A tyrosine on a strand, with an arginine two places before it, is the landmark of this site on a RimJ/RimL family protein N-acetyltransferase from Actinomycetes. The binder is a 117-residue nanobody, numbered sequentially along its chain. All structures and binding outcomes here are predictions, untested by experiment.

Target: MSMSDVMLTGYDVLLRHWTEHDAPAMVELFDTPDIAYRTPLPSPFDLAAAQEYLRMIQRTQAGGRRLHFAITVDGRQPRGEVLLNLETSSLGYGLGAAYRGQGLAARAVRLITEHAHRTLAMPRLYAQIEPDNHASIAVAQRVGFQLTDEAPDRVTDKGRTYELLTWVHAA

Starting design: QLQLVESGGGLVQAGGSLRLSCTASGSTDRMGWFRQGPGKEREFVAVIGRSGGTTYYVDSVKGRFTISRDNAKNTLYLQMNSLKSEDTAVYYCAAYVEEGSKVKRYWGKGTRVTVSS

In silico complex, binder last:
């Protein structure tokens, strides 16, 4: 059973739950070198990987651990993803390459951040971002996230070890 | 570290009511209730913010369940009215504590609610 949030609207964005019919769109969005580089998603991200990702989304949402939304403008074509880790009060986001550079991520992140604070009663929402991921940092700053003084978290994924800095948005 | 102890579960007929309690061993930020029905994964029921003013419920319990808290007693409540057989589950208290710039979620051991038809 998923969280009962059906969809979120605002800022000319509609965040909706992923469906099984979205698997081909996920391949298009996530089977790229930059997603492989910056995320733990498998590479290549083929149809089987998308279907497994959808199954993981269903399990984690039913268990109250995560909440995943497709970013759309009108509820149809997915253009990216925002997600909440409900266990850690943390945010993830990304756009497909074709949809970047138009302010869409900032509008989607603002919308889910308001939901986290106002509906899910989170006093603080965290994001972890590599210091050289300037696009993601710009999105976080535009929404009002602030860099914390926490020590970096070190992560090893796909043979790469990198650091993540913690950003926070307070209600 | 933080300990959560639920109470108030039991056997009740459909249409009846129960009130669950959960006492925390220390201060918390938001708190919530989850449940795990037979053969199902644990699912969200309701959450309440630190001040008690902000609440959110899964749709299946809206209008029937009320979450509340008493911070002087470190106690979370769930008033469950108009109970249905599908509400049968082990109910778990959850509490969230900020530790540095990270949030940790603590769980109680659960209290069983059985709704008989």
């Amino acid at each position: 059973m998923s969280m009962s949030d059906v969809m979120l609207t605002g800022y000319d964005v509609l965040l909706r739950h992923w469906t099984e019919h979205d698997a081909p769109a996920m391949v298009e969005l996530f089977d790229t070198p930059d997603i492989a580089y910056r995320t733990p998603l498998p590479s290549p991200f083929d149809l089987a990987a998308a279907q497994e990702y959808l199954r993981m989304i269903q399990r984690t949402q039913a268990g109250g651990r995560r909440l995943h939304f497709a970013i759309t403008v009108d509820g149809r074509q997915p253009r990216g993803e925002v997600l909440l880790n409900l266990e850690t009060s943390s945010l993830g986001y990304g756009l497909g390459a074709a949809y970047r550079g138009q302010g869409l991520a900032a509008r989607a992140v603002r919308l889910i951040t308001e939901h986290a604070h106002r509906t899910l009663a989170m006093p603080r929402l965290y994001a972890q971002i590599e210091p050289d991921n300037h696009a993601s940092i710009a999105v976080a700053q535009r929404v009002g996230f602030q860099l914390t003084d926490e020590a970096p978290d070190r992560v090893t994924d796909k043979g790469r070890t990198y650091e993540l800095l913690t950003w926070v948005h307070a209600a | 570290q933080l300990q959560l102890v639920e109470s108030g579960g039991g056997l009740v007929q459909a249409g009846g009511s129960l009130r669950l309690s959960c006492t925390a061993s220390g201060s918390t930020d938001r708190m919530g209730w989850f449940r795990q029905g037979p053969g199902k994964e644990r699912e969200f029921v309701a959450v309440i913010g630190r001040s008690g003013g902000t609440t959110y419920y899964v749709d299946s319990v809206k209008g029937r369940f009320t979450i509340s808290r008493d911070n002087a007693k470190n106690t979370l409540y769930l008033q469950m009215n108009s109970l249905k057989s599908e509400d049968t589950a082990v109910y778990y208290c959850a509490a969230y504590v900020e530790e540095g710039s990270k949030v940790k979620r603590y769980w109680g051991k659960g209290t069983r609610v059985t709704v008989s038809s």

Each mutant is built on, and compared with, the best design so far. Edited residues are always the binder's.

Problem: R30, in CDR1, hydrogen-bonds to the target's S89 and L86 backbone and rests against A121 and M122. Is the R30→Y mutant a stronger binder?

Solution: No, it is predicted to be weaker, and is dropped. It has no reliable pose, perhaps because a rigid ring cannot reproduce arginine's hydrogen bonds.

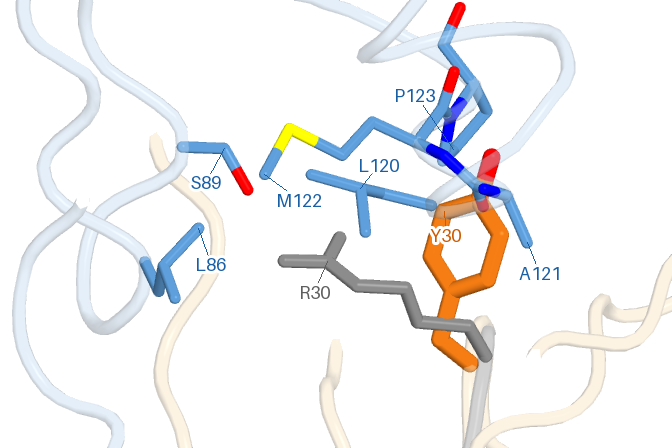
R30→Y overlaid on the earlier pose, with the old side chain gray, the new one orange, and target residues including L86, S89 and M122 blue. These views use one predicted model apiece and draw its polar contacts as dashes; only those that persist from model to model count as bonds in the text.

Problem: Y56, just past CDR2, lies against target M3, T119 and L120. Estimate whether Y56→S improves, impairs, or maintains binding.

Solution: It likely improves binding, by prediction, and is kept. Serine touches only T119, so the contacts do not explain the gain, though the ring may have crowded the target's N-terminus.

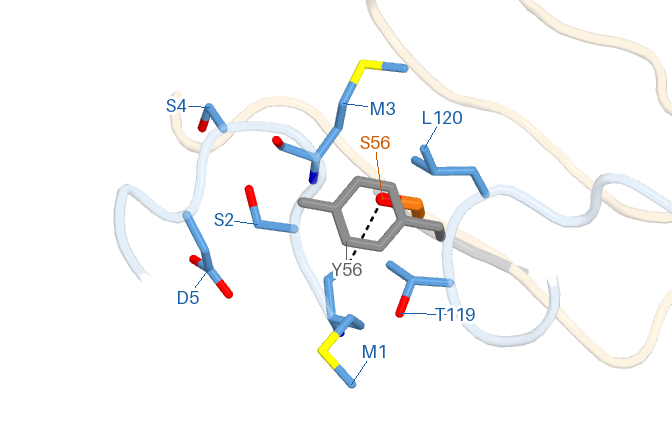
Y56→S with target M3, T119 and L120.

Problem: T55 in CDR2 grazes target T119, while V103 in CDR3 sits against target T88, S89 and Y126. Do T55→R and V103→L together favour or disfavour binding?

Solution: They strongly disfavour predicted binding and are discarded. No trustworthy pose emerges. Either larger side chain could be crowding the interface.

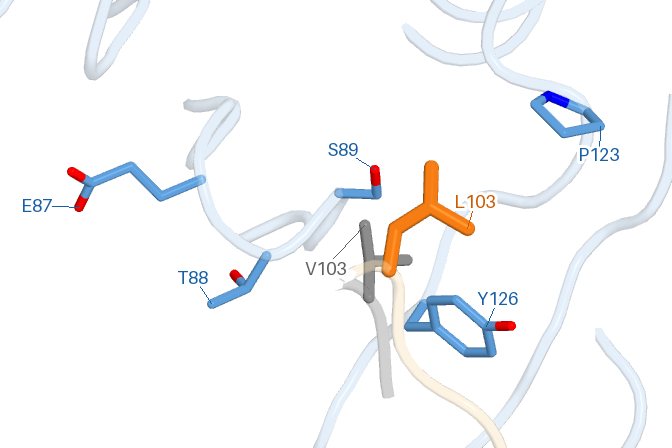
V103→L with target T88, S89 and Y126.

Problem: D29, in CDR1, has no stable contact with the target. Verdict on D29→E?

Solution: Beneficial in the model, and carried forward. E29 forms a salt bridge with target R124, probably because the extra methylene brings its charge within reach. Binder R105 also gains a hydrogen bond to the target's G64 backbone.

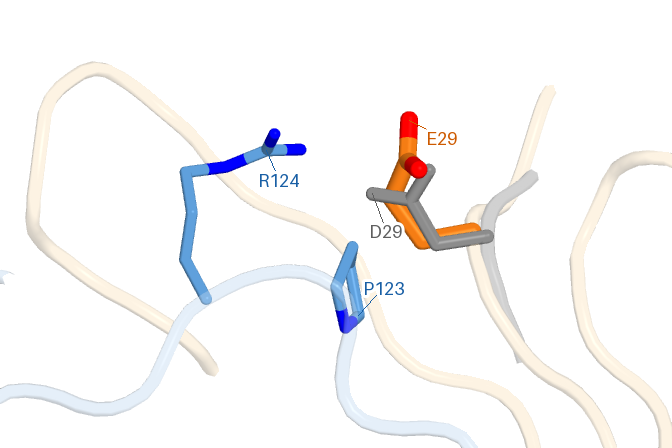
D29→E with target P123 and R124.

Problem: S51 in CDR2 makes no lasting contact. In CDR3, S101 touches target Y126 and E150, with a backbone hydrogen bond to the latter, and R105 touches target E87 and hydrogen-bonds to the G64 backbone. Rate S51→D, S101→N and R105→Q together as positive, negative, or null for affinity.

Solution: Positive for predicted affinity, so all three stay. D51 remains free, N101 trades the backbone bond for contact with target T148, and Q105 keeps only E87. Elsewhere, binder F44 meets target G64, binder T54 meets target T119, and binder D59 hydrogen-bonds to target S2, while binder E41 and V47 lose contacts. The nanobody may settle differently, and no single edit can take the credit.

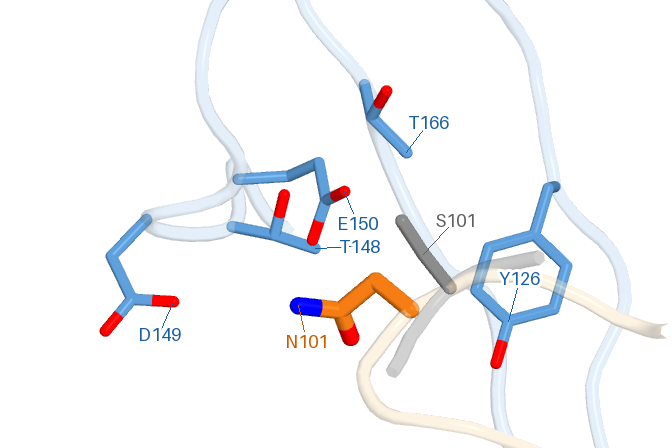
S101→N with target Y126, T148 and E150.

Problem: V103 nestles against target T88, S89 and Y126. Would you expect V103→A to loosen the binder's hold?

Solution: Yes, the modelled hold loosens greatly, and valine stays. The mutant cannot be placed with confidence. Alanine is probably too small to fill the space beside Y126.

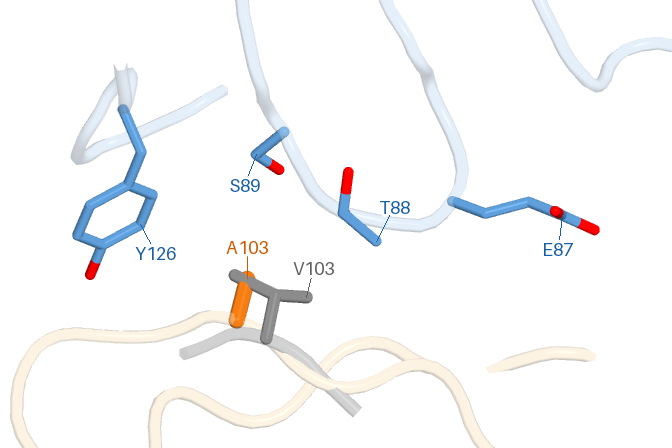
V103→A with target T88, S89 and Y126.

Problem: In CDR2, G53 has no consistent target contact and T55 now brushes target M1. Is the mutant with G53→V and T55→N a stronger binder?

Solution: Yes, it is predicted to be stronger, and both edits are kept. V53 still has no steady partner and N55 only skims target T119, leaving the gain unexplained.

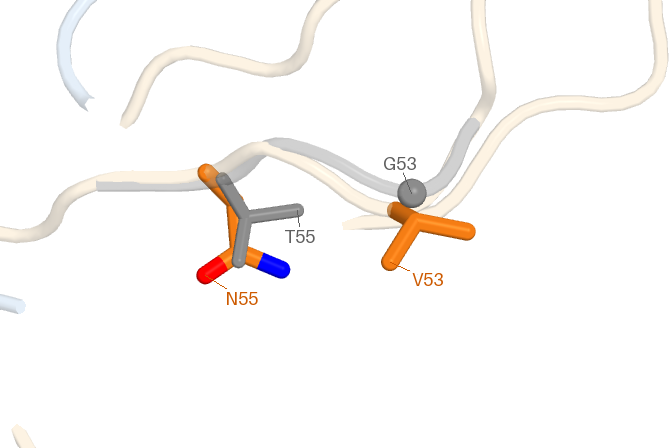
G53→V and T55→N, with no target residue near enough to draw.

Problem: In CDR3, E98 lies against target R124 in a salt bridge, and N101 touches target Y126, T148 and E150. Estimate whether E98→D with N101→S improves, impairs, or maintains binding.

Solution: The pair is expected to impair binding and is dropped. D98 keeps the bridge and adds packing and a hydrogen bond with target Y126, while S101 touches target E150 and T166. The shorter acid may pull the loop out of position, but this mutant cannot separate the edits.

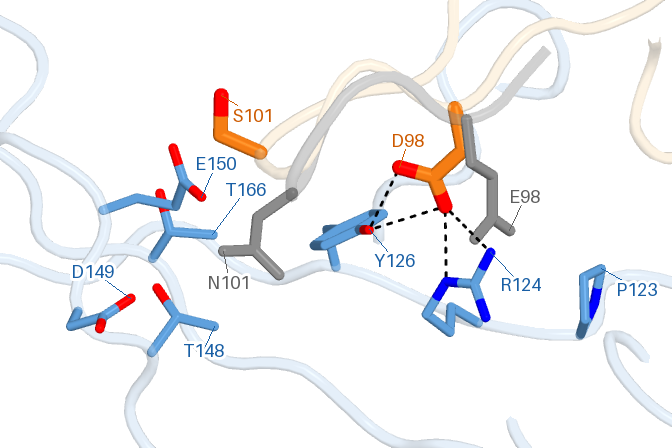
E98→D and N101→S with target R124, Y126, E150 and T166.

Problem: I48, at the base of CDR2, makes only glancing contact with target A121. Comment on whether I48→P favours or disfavours binding.

Solution: It heavily disfavours computed binding, gives no dependable pose, and is rejected. Proline lacks a backbone NH and probably distorts the strand supporting the loop.

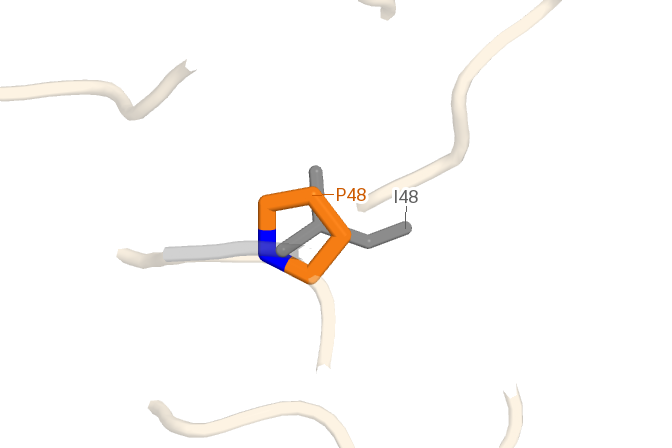
I48→P overlaid on the earlier pose, with no target residue near enough to draw.

Problem: T54, in CDR2, rests on target A121. Verdict on T54→M?

Solution: Highly detrimental in the prediction, so threonine stays. Methionine keeps A121 and reaches R118 on a target helix, but binder N101 loses target Y126. The longer side chain may tilt the nanobody at CDR3's expense.

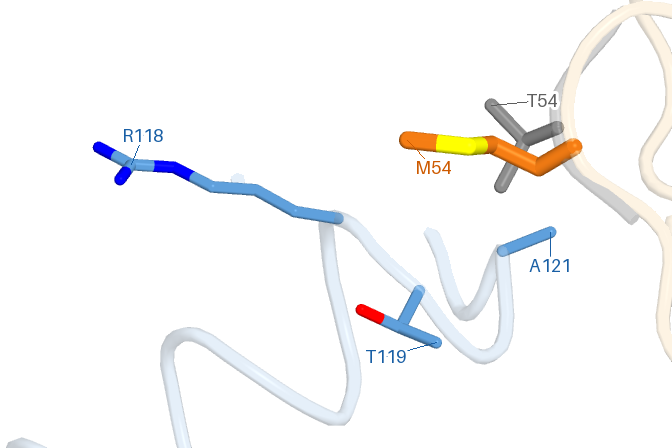
T54→M with target R118, T119 and A121.

Problem: V103 contacts target T88, S89 and Y126, all of which carry hydroxyls. Rate V103→N as positive, negative, or null for affinity.

Solution: Negative for predicted affinity, and not kept. Asparagine retains T88 and S89 and hydrogen-bonds to the latter, and binder N101 gains a hydrogen bond to target D149. Both binder residues lose Y126, however, which suggests that the new bonds cannot replace snug packing on that ring.

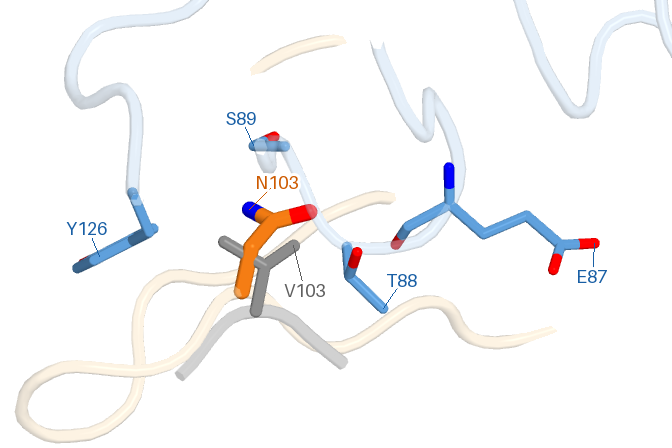
V103→N with target T88, S89 and Y126.

Problem: Q105, late in CDR3, now scarcely reaches target E87. Would you expect Q105→Y to loosen the binder's hold?

Solution: Yes, the predicted hold loosens sharply, and glutamine stays. Tyrosine lies against E87, but binder N101 again loses target Y126. Accommodating the ring may displace the loop.

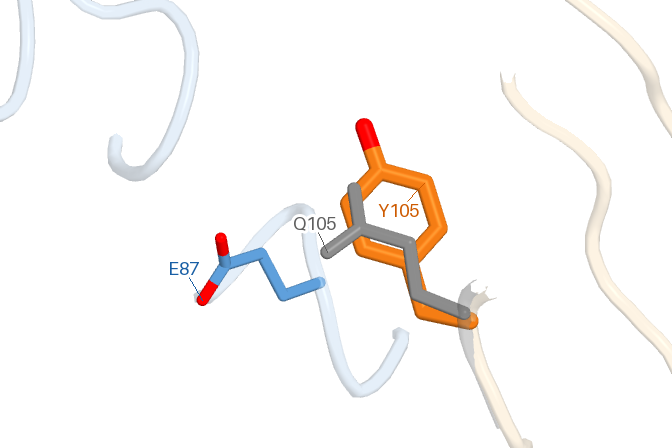
Q105→Y with target E87.

Problem: R30 hydrogen-bonds to target L86 and S89 and touches A121 and M122, while E98 pairs with target R124. Is the mutant with R30→I and E98→T a stronger binder?

Solution: No, it is computed to be far weaker and is discarded. Its pose is uncertain. Isoleucine cannot make arginine's hydrogen bonds and threonine cannot form a salt bridge, so either loss could be responsible.

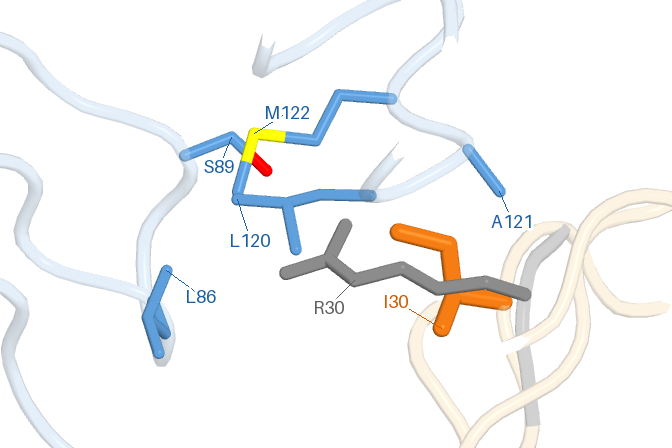
R30→I overlaid on the earlier pose, with target L86, S89, A121 and M122.

Problem: R30 has those same partners, and N101 meets target Y126, T148 and E150. Estimate whether R30→L with N101→S improves, impairs, or maintains binding.

Solution: The pair severely impairs modelled binding and is dropped. No convincing pose appears. Losing arginine's hydrogen bonds is a plausible cause, though two residues change at once.

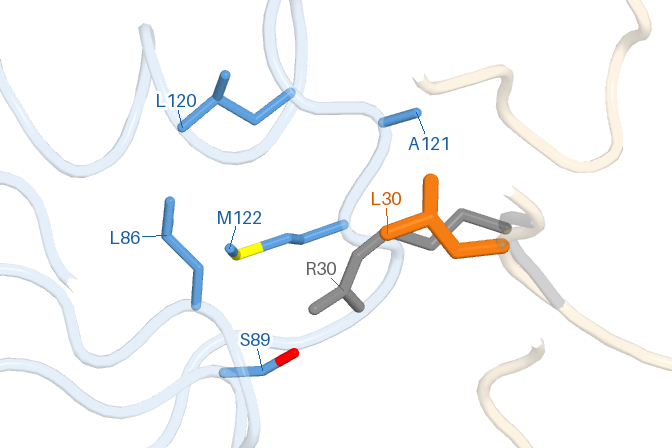
R30→L overlaid on the earlier pose, with target L86, S89, A121 and M122.

Problem: N101 still touches target Y126, T148 and E150. Comment on whether N101→S alone favours or disfavours binding.

Solution: It does neither appreciably in the prediction, and asparagine stays. Serine keeps those partners and adds a backbone hydrogen bond to E150. This tolerance points to E98→D and R30→L as the likelier causes of the losses in their paired mutants.

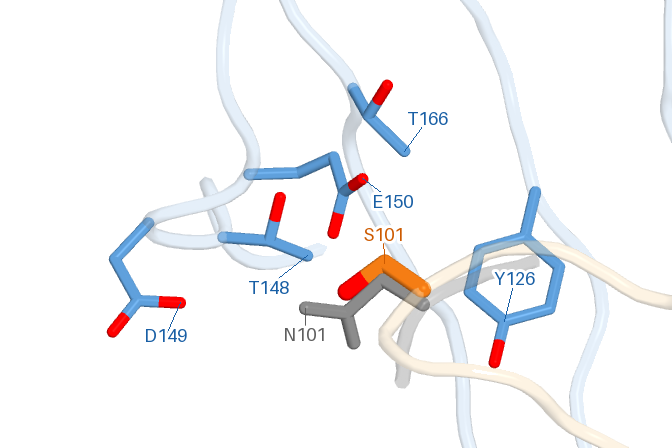
N101→S with target Y126, T148 and E150.

The best design overall carries D29→E, S51→D, G53→V, T55→N, Y56→S, S101→N and R105→Q. It is predicted to bind far better than the start, with a confidently modelled interface.

Final design: QLQLVESGGGLVQAGGSLRLSCTASGSTERMGWFRQGPGKEREFVAVIGRDGVTNSYVDSVKGRFTISRDNAKNTLYLQMNSLKSEDTAVYYCAAYVEEGNKVKQYWGKGTRVTVSS

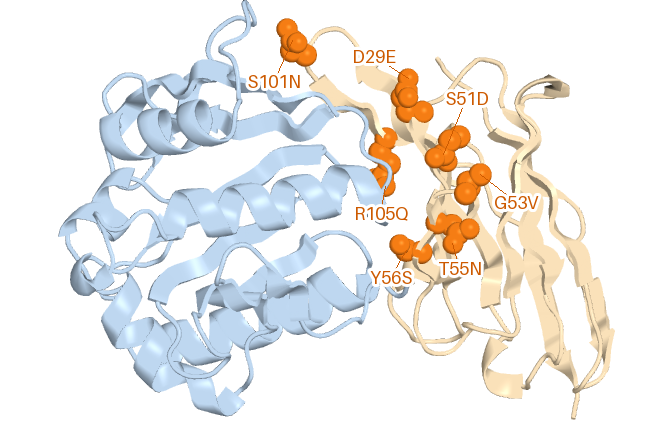
The final complex, with the target pale blue, the binder pale orange, and side chains that differ from the start as orange spheres.

Against this target, the predictions favour a binder anchored by R30, V103 and probably E98. Arginine at 30 supplies hydrogen bonds to target L86 and S89. Valine at 103 fits against target T88, S89 and Y126 better than a smaller or polar residue does. At 98, glutamate seems to suit target R124 better than the shorter aspartate.

Around that core, serine or asparagine serves at binder 101, and the small serine is preferred to tyrosine at 56. Glutamate is favoured at 29, although in the final model it rests on target P123 instead of bridging to R124. Binder K102 forms salt bridges with target E150 and D153, and binder D59 hydrogen-bonds to target S2 and S4, but no mutant tests either.

The predictions argue against proline at binder 48, bulky residues at 54 and 105, and edits that gain a local contact while drawing CDR3 away from target Y126.